Mutating a minibinder against the ribonuclease P protein component

The target is the ribonuclease P protein component from Verrucomicrobiae.

Target sequence: MNRRADFARVKSTGRAKAGRFLILSTLEDPSLGGIHTGFITTRRIGKAHDRNLVRRRFRSLVQLHGPKFADPKRFLVTIARPGAAAATFAELEADWLKQARRLGLIDRNAPPP

Starting binder sequence: SEAREQLKLALEALKAAYETSRKEGDPEEDIKAIKQAIEIYEEVLKNTPDPEEYFDVDFDFDPEAQQ

All structures and binding effects described here are computed predictions, and none has been measured.

Trial 1 makes two mutations in the starting binder, which is the initial template: L to F at position 7, in the first helix, and E to S at position 43, in the second. L7 only grazes the target's I40, and E43 makes scant contact with the target's R44. Predicted binding is about the same, and the template stays. The variant cannot be placed on the target with confidence, so its contacts are uncertain, though both old residues seem to have had little to lose.

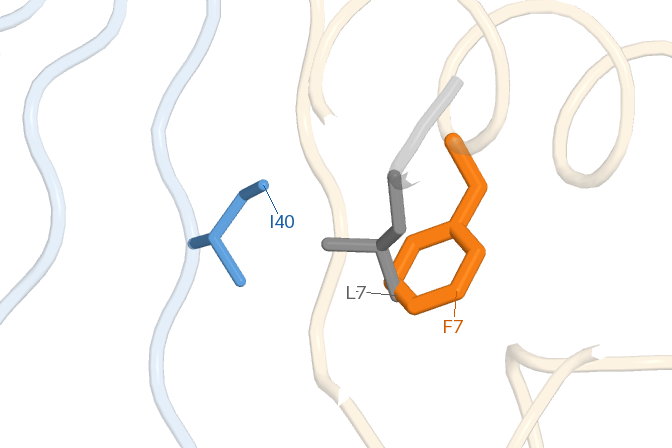
L to F at binder position 7 near the target's I40, with the old side chain in gray, the new one in orange and target residues in blue. These views use one predicted model apiece and draw its polar contacts as dashes; only those that persist from model to model count as bonds in the text.

Trial 2 combines L to K at position 7 with D to P at position 30, early in the second helix. L7 is the residue that brushes the target's I40, while D30 forms a salt bridge with the target's R102. Predicted binding is weaker, and the pair is dropped. No reliable pose emerges. Proline cannot make a salt bridge, and lysine may put a charge near a hydrophobic residue, so either mutation could be responsible.

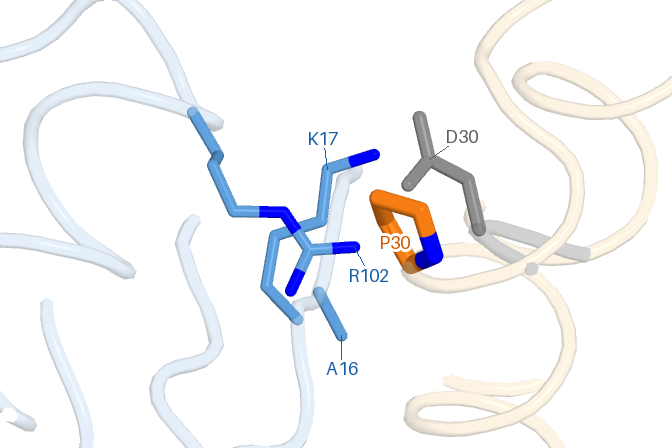
D to P at binder position 30, laid onto the template's pose, with the target's A16, K17 and R102.

Trial 3 changes Y to I at position 41, where the tyrosine extends from the second helix to pack against I40 and I79 on the target's strands. The result is weaker predicted binding, so Y41 stays. The variant's position on the target is uncertain. Isoleucine is hydrophobic but shorter and branched near the backbone, and it probably cannot cover the surface that the ring reaches.

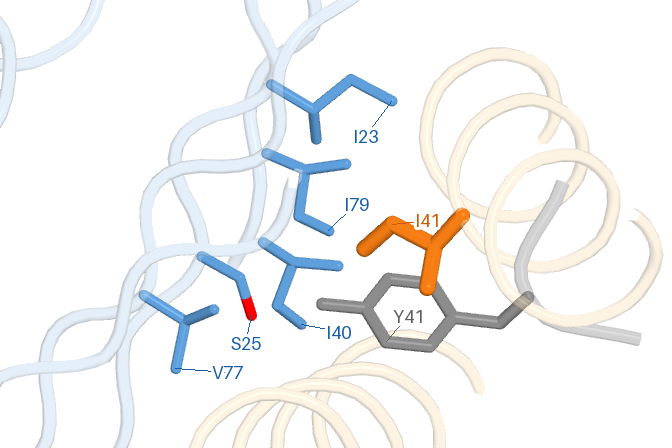
Y to I at binder position 41, laid onto the template's pose, with the target's I23, S25, I40, V77 and I79.

Trial 4 pairs L to F at position 14, in the first helix, with I to M at position 40, in the second. Neither old residue touches the target consistently. Predicted binding is essentially unchanged, and neither mutation is kept. F14 now rests on the target's I23 and I79, and M40 lies against its T42 and R44. These contacts do not explain the outcome, and they show that touching more of the target need not improve a design.

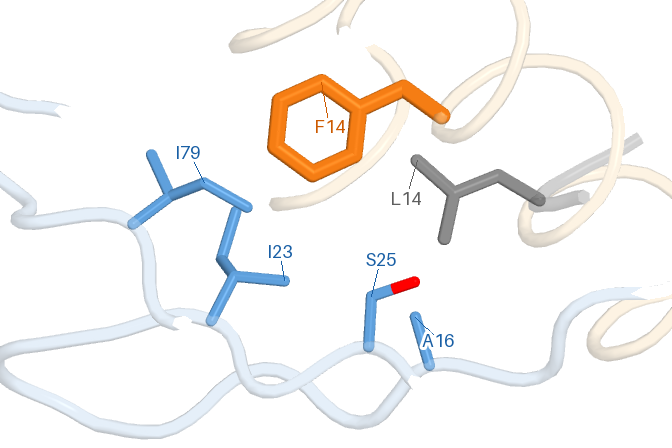
L to F at binder position 14, with the target's A16, I23, S25 and I79.

Trial 5 changes L to K at position 14, again replacing a leucine with no consistent target contact. This variant has weaker predicted binding and is set aside. Its pose is unreliable, but the phenylalanine in trial 4 suggests that this position faces the target's isoleucines. A charged amine would be poorly accommodated there, and it may also disturb the packing between the binder's helices.

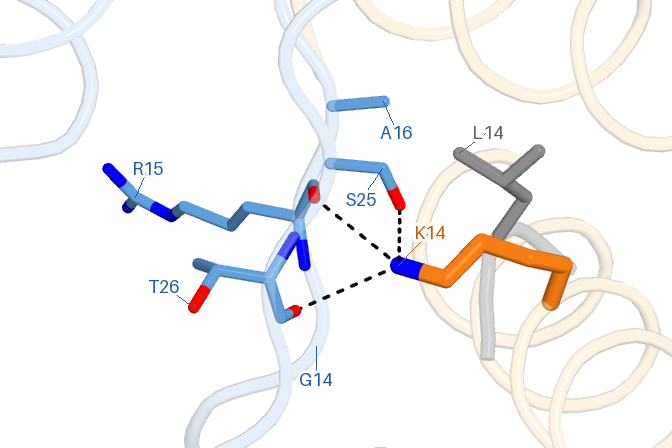
L to K at binder position 14, with the target's G14, R15, A16, S25 and T26.

Trial 6 makes A to M at position 13, in the first helix, and V to A at position 44, in the second. A13 sits against the target's L27, while V44 has no regular contact with the target. Predicted binding is much stronger, and this double mutant becomes the template. M13 spreads across the target's S25, T26, L27, F75 and V77. A44 stays out of contact, and the binder's L9 no longer meets the target's F7. A long, flexible, nonpolar side chain plausibly fills space that alanine left empty over these strands. Still, the mutations arrive together, and an indirect effect of A44 cannot be excluded.

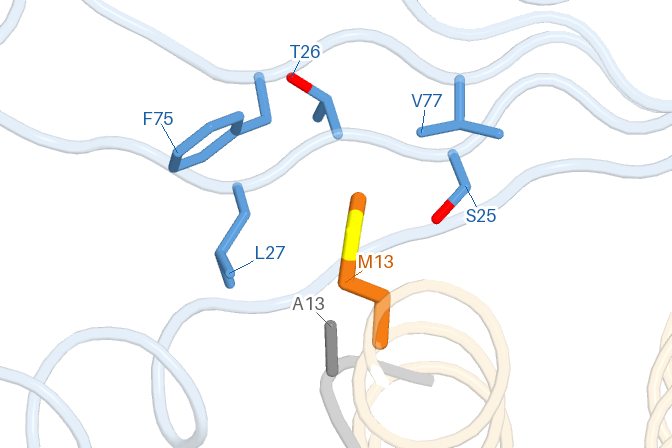
A to M at binder position 13, with the target's S25, T26, L27, F75 and V77.

Trial 7 makes L to K at position 14 in the new template, where L14 packs against the target's I79. Predicted binding is much weaker, so the leucine remains. Once more, the lysine variant has no dependable pose. The penalty is larger than in trial 5, perhaps because there is now a hydrophobic contact to lose as well as a charge to bury.

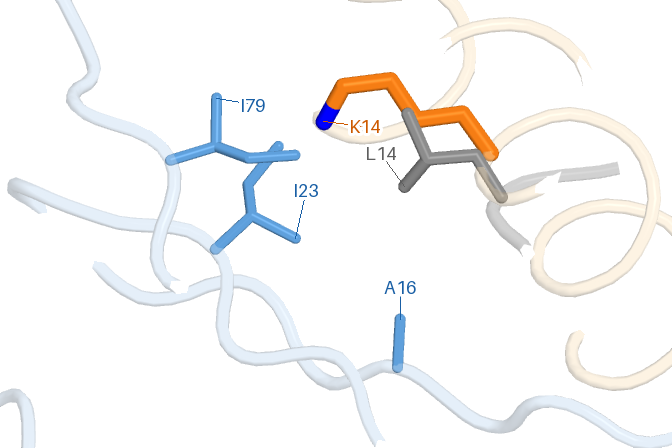
L to K at binder position 14, with the target's A16, I23 and I79.

Trial 8 changes A to T at position 37, a second-helix site that lightly touches the target's I23. There is no appreciable change in predicted binding, and the template keeps its alanine. T37 packs against the target's I79. There seems to be room for a slightly larger residue, though any benefit from its methyl group may be offset by its polar hydroxyl or its poorer fit to a helix.

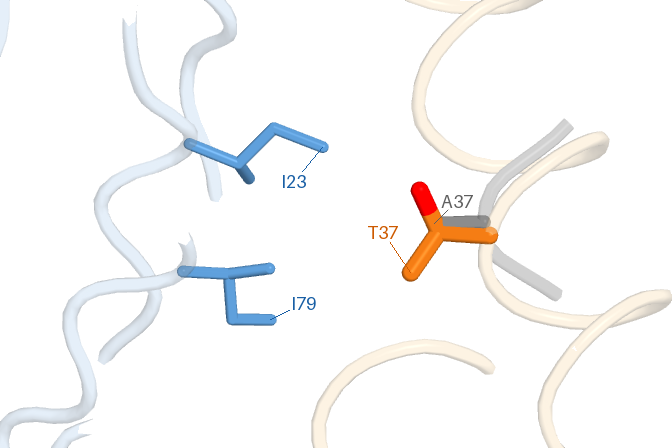
A to T at binder position 37, with the target's I23 and I79.

Trial 9 combines I to L at position 34, in the second helix, with E to D at position 53, in the loop leading to the binder's strand. I34 rests on the target's A16, and E53 makes a backbone hydrogen bond to the target's R43. Predicted binding comes out weaker, and both are discarded. D53 keeps the hydrogen bond, whereas L34 only skims the target's A16 and I23. Leucine has the same size as isoleucine but branches differently, so looser packing is a plausible cause, although an effect of D53 remains possible.

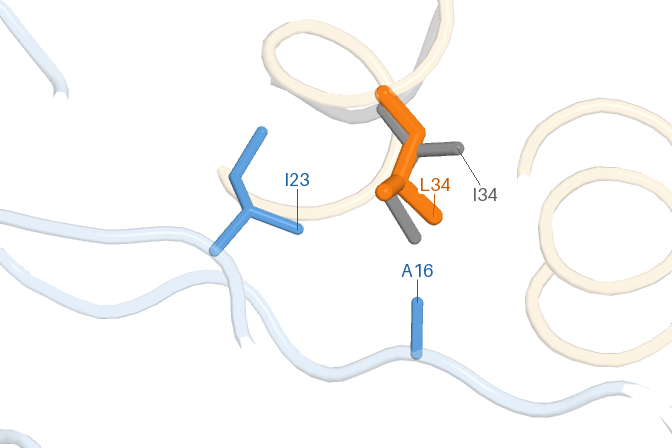
I to L at binder position 34, with the target's A16 and I23.

Trial 10 changes F to W at position 59, on the binder strand that pairs with a strand of the target. F59 lies over the target's G38, I40 and V77. The mutation makes predicted binding much weaker and is not kept. W59 still touches G38 and V77, but it leaves I40 and reaches toward H36, T37 and F75, while the binder's D58 gains a salt bridge with the target's R55. Glycine has no side chain, so G38 probably leaves a hollow that suits a phenyl ring. The larger indole may be unable to settle into it in the same way.

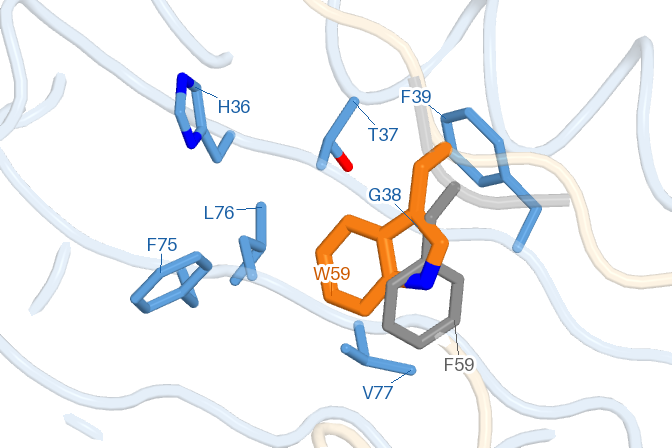
F to W at binder position 59, with the target's H36, T37, G38, F39, F75, L76 and V77.

Trial 11 changes D to Q at position 26, in the loop between the helices, where the aspartate forms a salt bridge with the target's K17. Predicted binding is weaker, and D26 is retained. Q26 hydrogen-bonds to the same lysine, and the binder's L7 now packs on the target's I40. A neutral amide is probably a poor substitute for a negative charge on a target so rich in lysine and arginine.

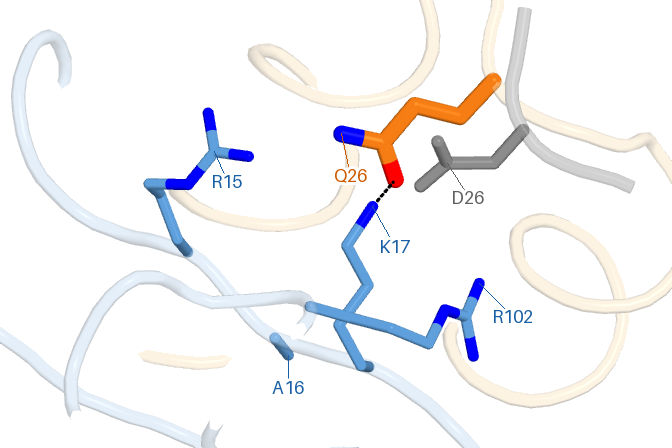
D to Q at binder position 26, with the target's R15, A16, K17 and R102.

Trial 12 changes A to Q at position 10, in the first helix, where the alanine just reaches the target's I40. Much weaker predicted binding follows, leaving the template as it is. Q10 hydrogen-bonds to the target's S25 and packs against its V77. Elsewhere, the binder's A33 meets the target's R81 and its F55 meets I40. However, the binder's M13 and F59 both lose contact with V77, and its E24 loses a salt bridge with the target's R15. The glutamine appears to wedge into a tight space and push established contacts apart.

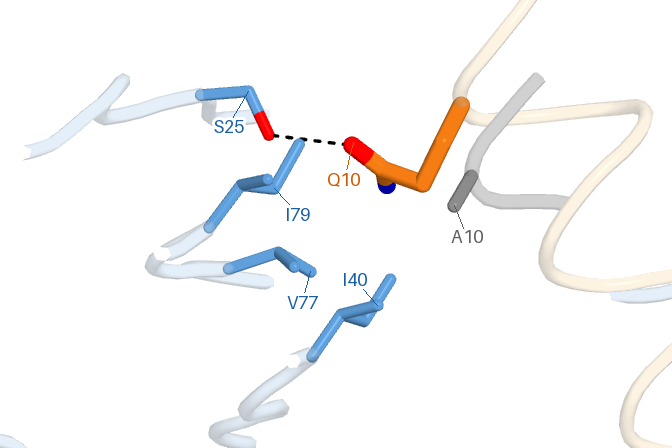
A to Q at binder position 10, with the target's S25, I40, V77 and I79.

Trial 13 makes M to L at position 13 and A to G at position 17, both in the first helix. M13 covers the target's S25, T26, L27, F75 and V77, and A17 sits against its R15 and A16. Predicted binding holds about level, so the template keeps M13 and A17. L13 touches the target's V10, S25 and V77, while G17 only brushes G14, R15 and A16. The binder's L14, A16 and D26 gain packing against the target's I23, G14 and K17, respectively. Position 13 thus seems to accept another sizeable hydrophobic residue, at least when glycine at 17 may let the helix settle differently.

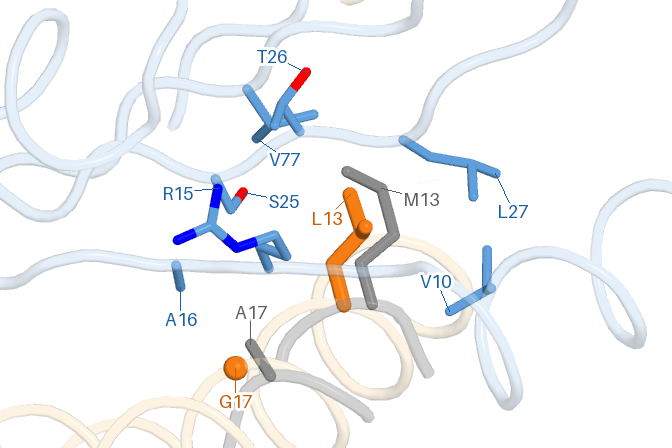
M to L at binder position 13 and A to G at position 17, with the target's V10, R15, A16, S25, T26, L27 and V77.

Trial 14 combines A to Y at position 10 with D to A at position 56, on the binder's strand. A10 lies at the edge of contact with the target's I40. D56 hydrogen-bonds to the target's T41, including backbone to backbone, and both packs against and forms salt bridges with R51 and R55. Predicted binding is much weaker, and the pair is dropped. The binder shifts on the target. A56 has no salt bridges, though it still touches R55, and its backbone now pairs with the target's F39 instead of T41. Y10 hydrogen-bonds to the target's S25 and presses on I40 and V77, both of which the binder's F59 loses. Crowding at position 10, as suspected in trial 12, and the missing charge at 56 could each contribute.

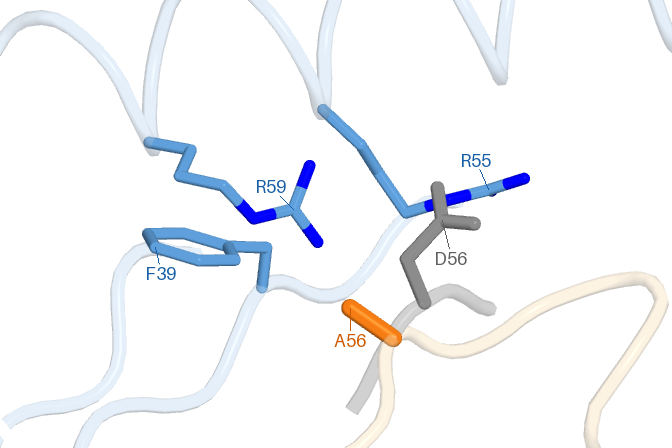
D to A at binder position 56, with the old binder laid onto the new pose and the target's F39, R55 and R59.

Trial 15 changes L to F at position 9, a first-helix site with no lasting target contact in the template. Predicted binding is stronger, and this variant becomes the template. F9 packs against the target's F75. Nearby, the binder's D60 gains contact with the target's H36 but gives up its salt bridge with R59. The ring probably reaches an aromatic partner that leucine could not, extending the hydrophobic patch around M13.

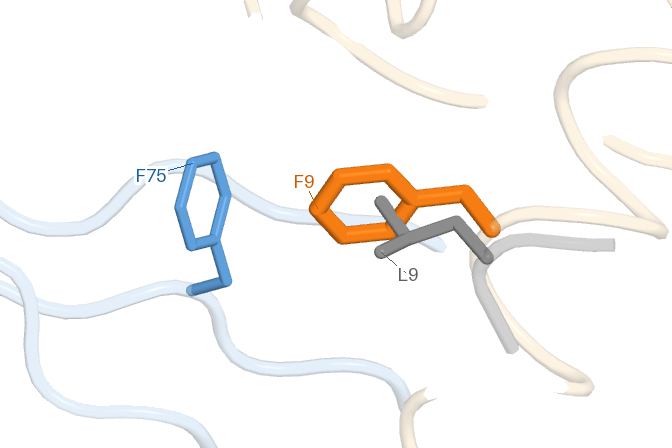
L to F at binder position 9, with the target's F75.

Trial 16 changes P to G at position 63, in the tail after the binder's strand, where the proline makes no persistent contact with the target. With glycine, predicted binding is weaker, so P63 stays. G63 grazes the target's I35 and H36, and the binder's D30 gains a hydrogen bond to the backbone of the target's A18. However, the binder's D60 loses its packing on H36 and hydrogen bonds to T37. Proline restricts the backbone while glycine frees it, so P63 may help by holding the neighboring residues in place.

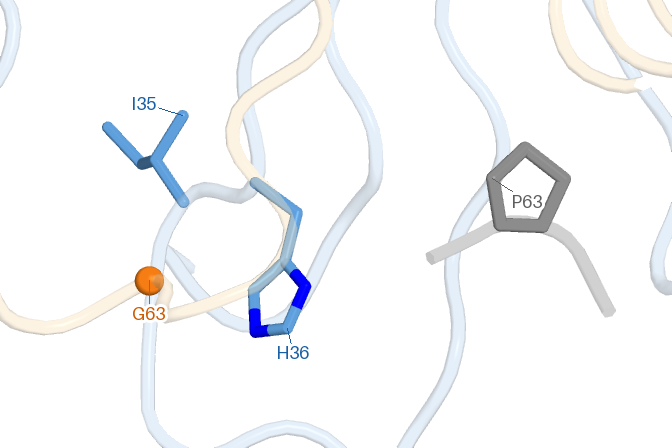
P to G at binder position 63, with the old binder laid onto the new pose and the target's I35 and H36.

The best design is the template from trial 15, which carries L to F at position 9, A to M at position 13 and V to A at position 44. Its interface is modelled with confidence, and its predicted binding is much stronger than that of the starting binder.

Final binder sequence: SEAREQLKFALEMLKAAYETSRKEGDPEEDIKAIKQAIEIYEEALKNTPDPEEYFDVDFDFDPEAQQ

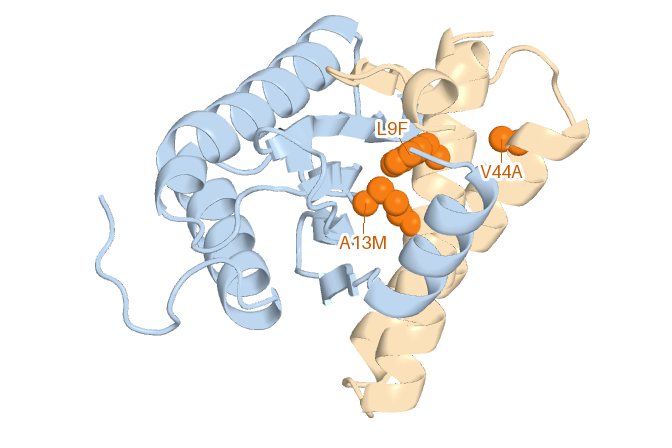
The whole final complex, with the target in pale blue, the binder in pale orange and the side chains that differ from the start as orange spheres.

For this target, the predictions favor well-fitted hydrophobic side chains over the face of its strands. On the binder, that means an aromatic ring at 9 against the target's F75, a sizeable nonpolar residue such as methionine at 13 over L27 and V77, and a hydrophobic residue at 14 near I79. Tyrosine at 41 and phenylalanine at 59 are preferred to the replacements tried, as isoleucine at 34 may be, and position 10 does best kept small.

Around this patch, the models favor a binder strand whose backbone pairs with the target's T37, F39 and T41, followed by proline at 63. Acidic binder residues meet the target's positive charges: E24 with R15, D26 with K17, D30 with R102, D56 with R51 and R55, and D58 with R59. Of these, only D26 is tested alone. The predictions argue against lysine at 14, bulk at 10, tryptophan at 59, glycine at 63 and the loss of those acidic groups, and they give little reason to add a contact that displaces an existing one.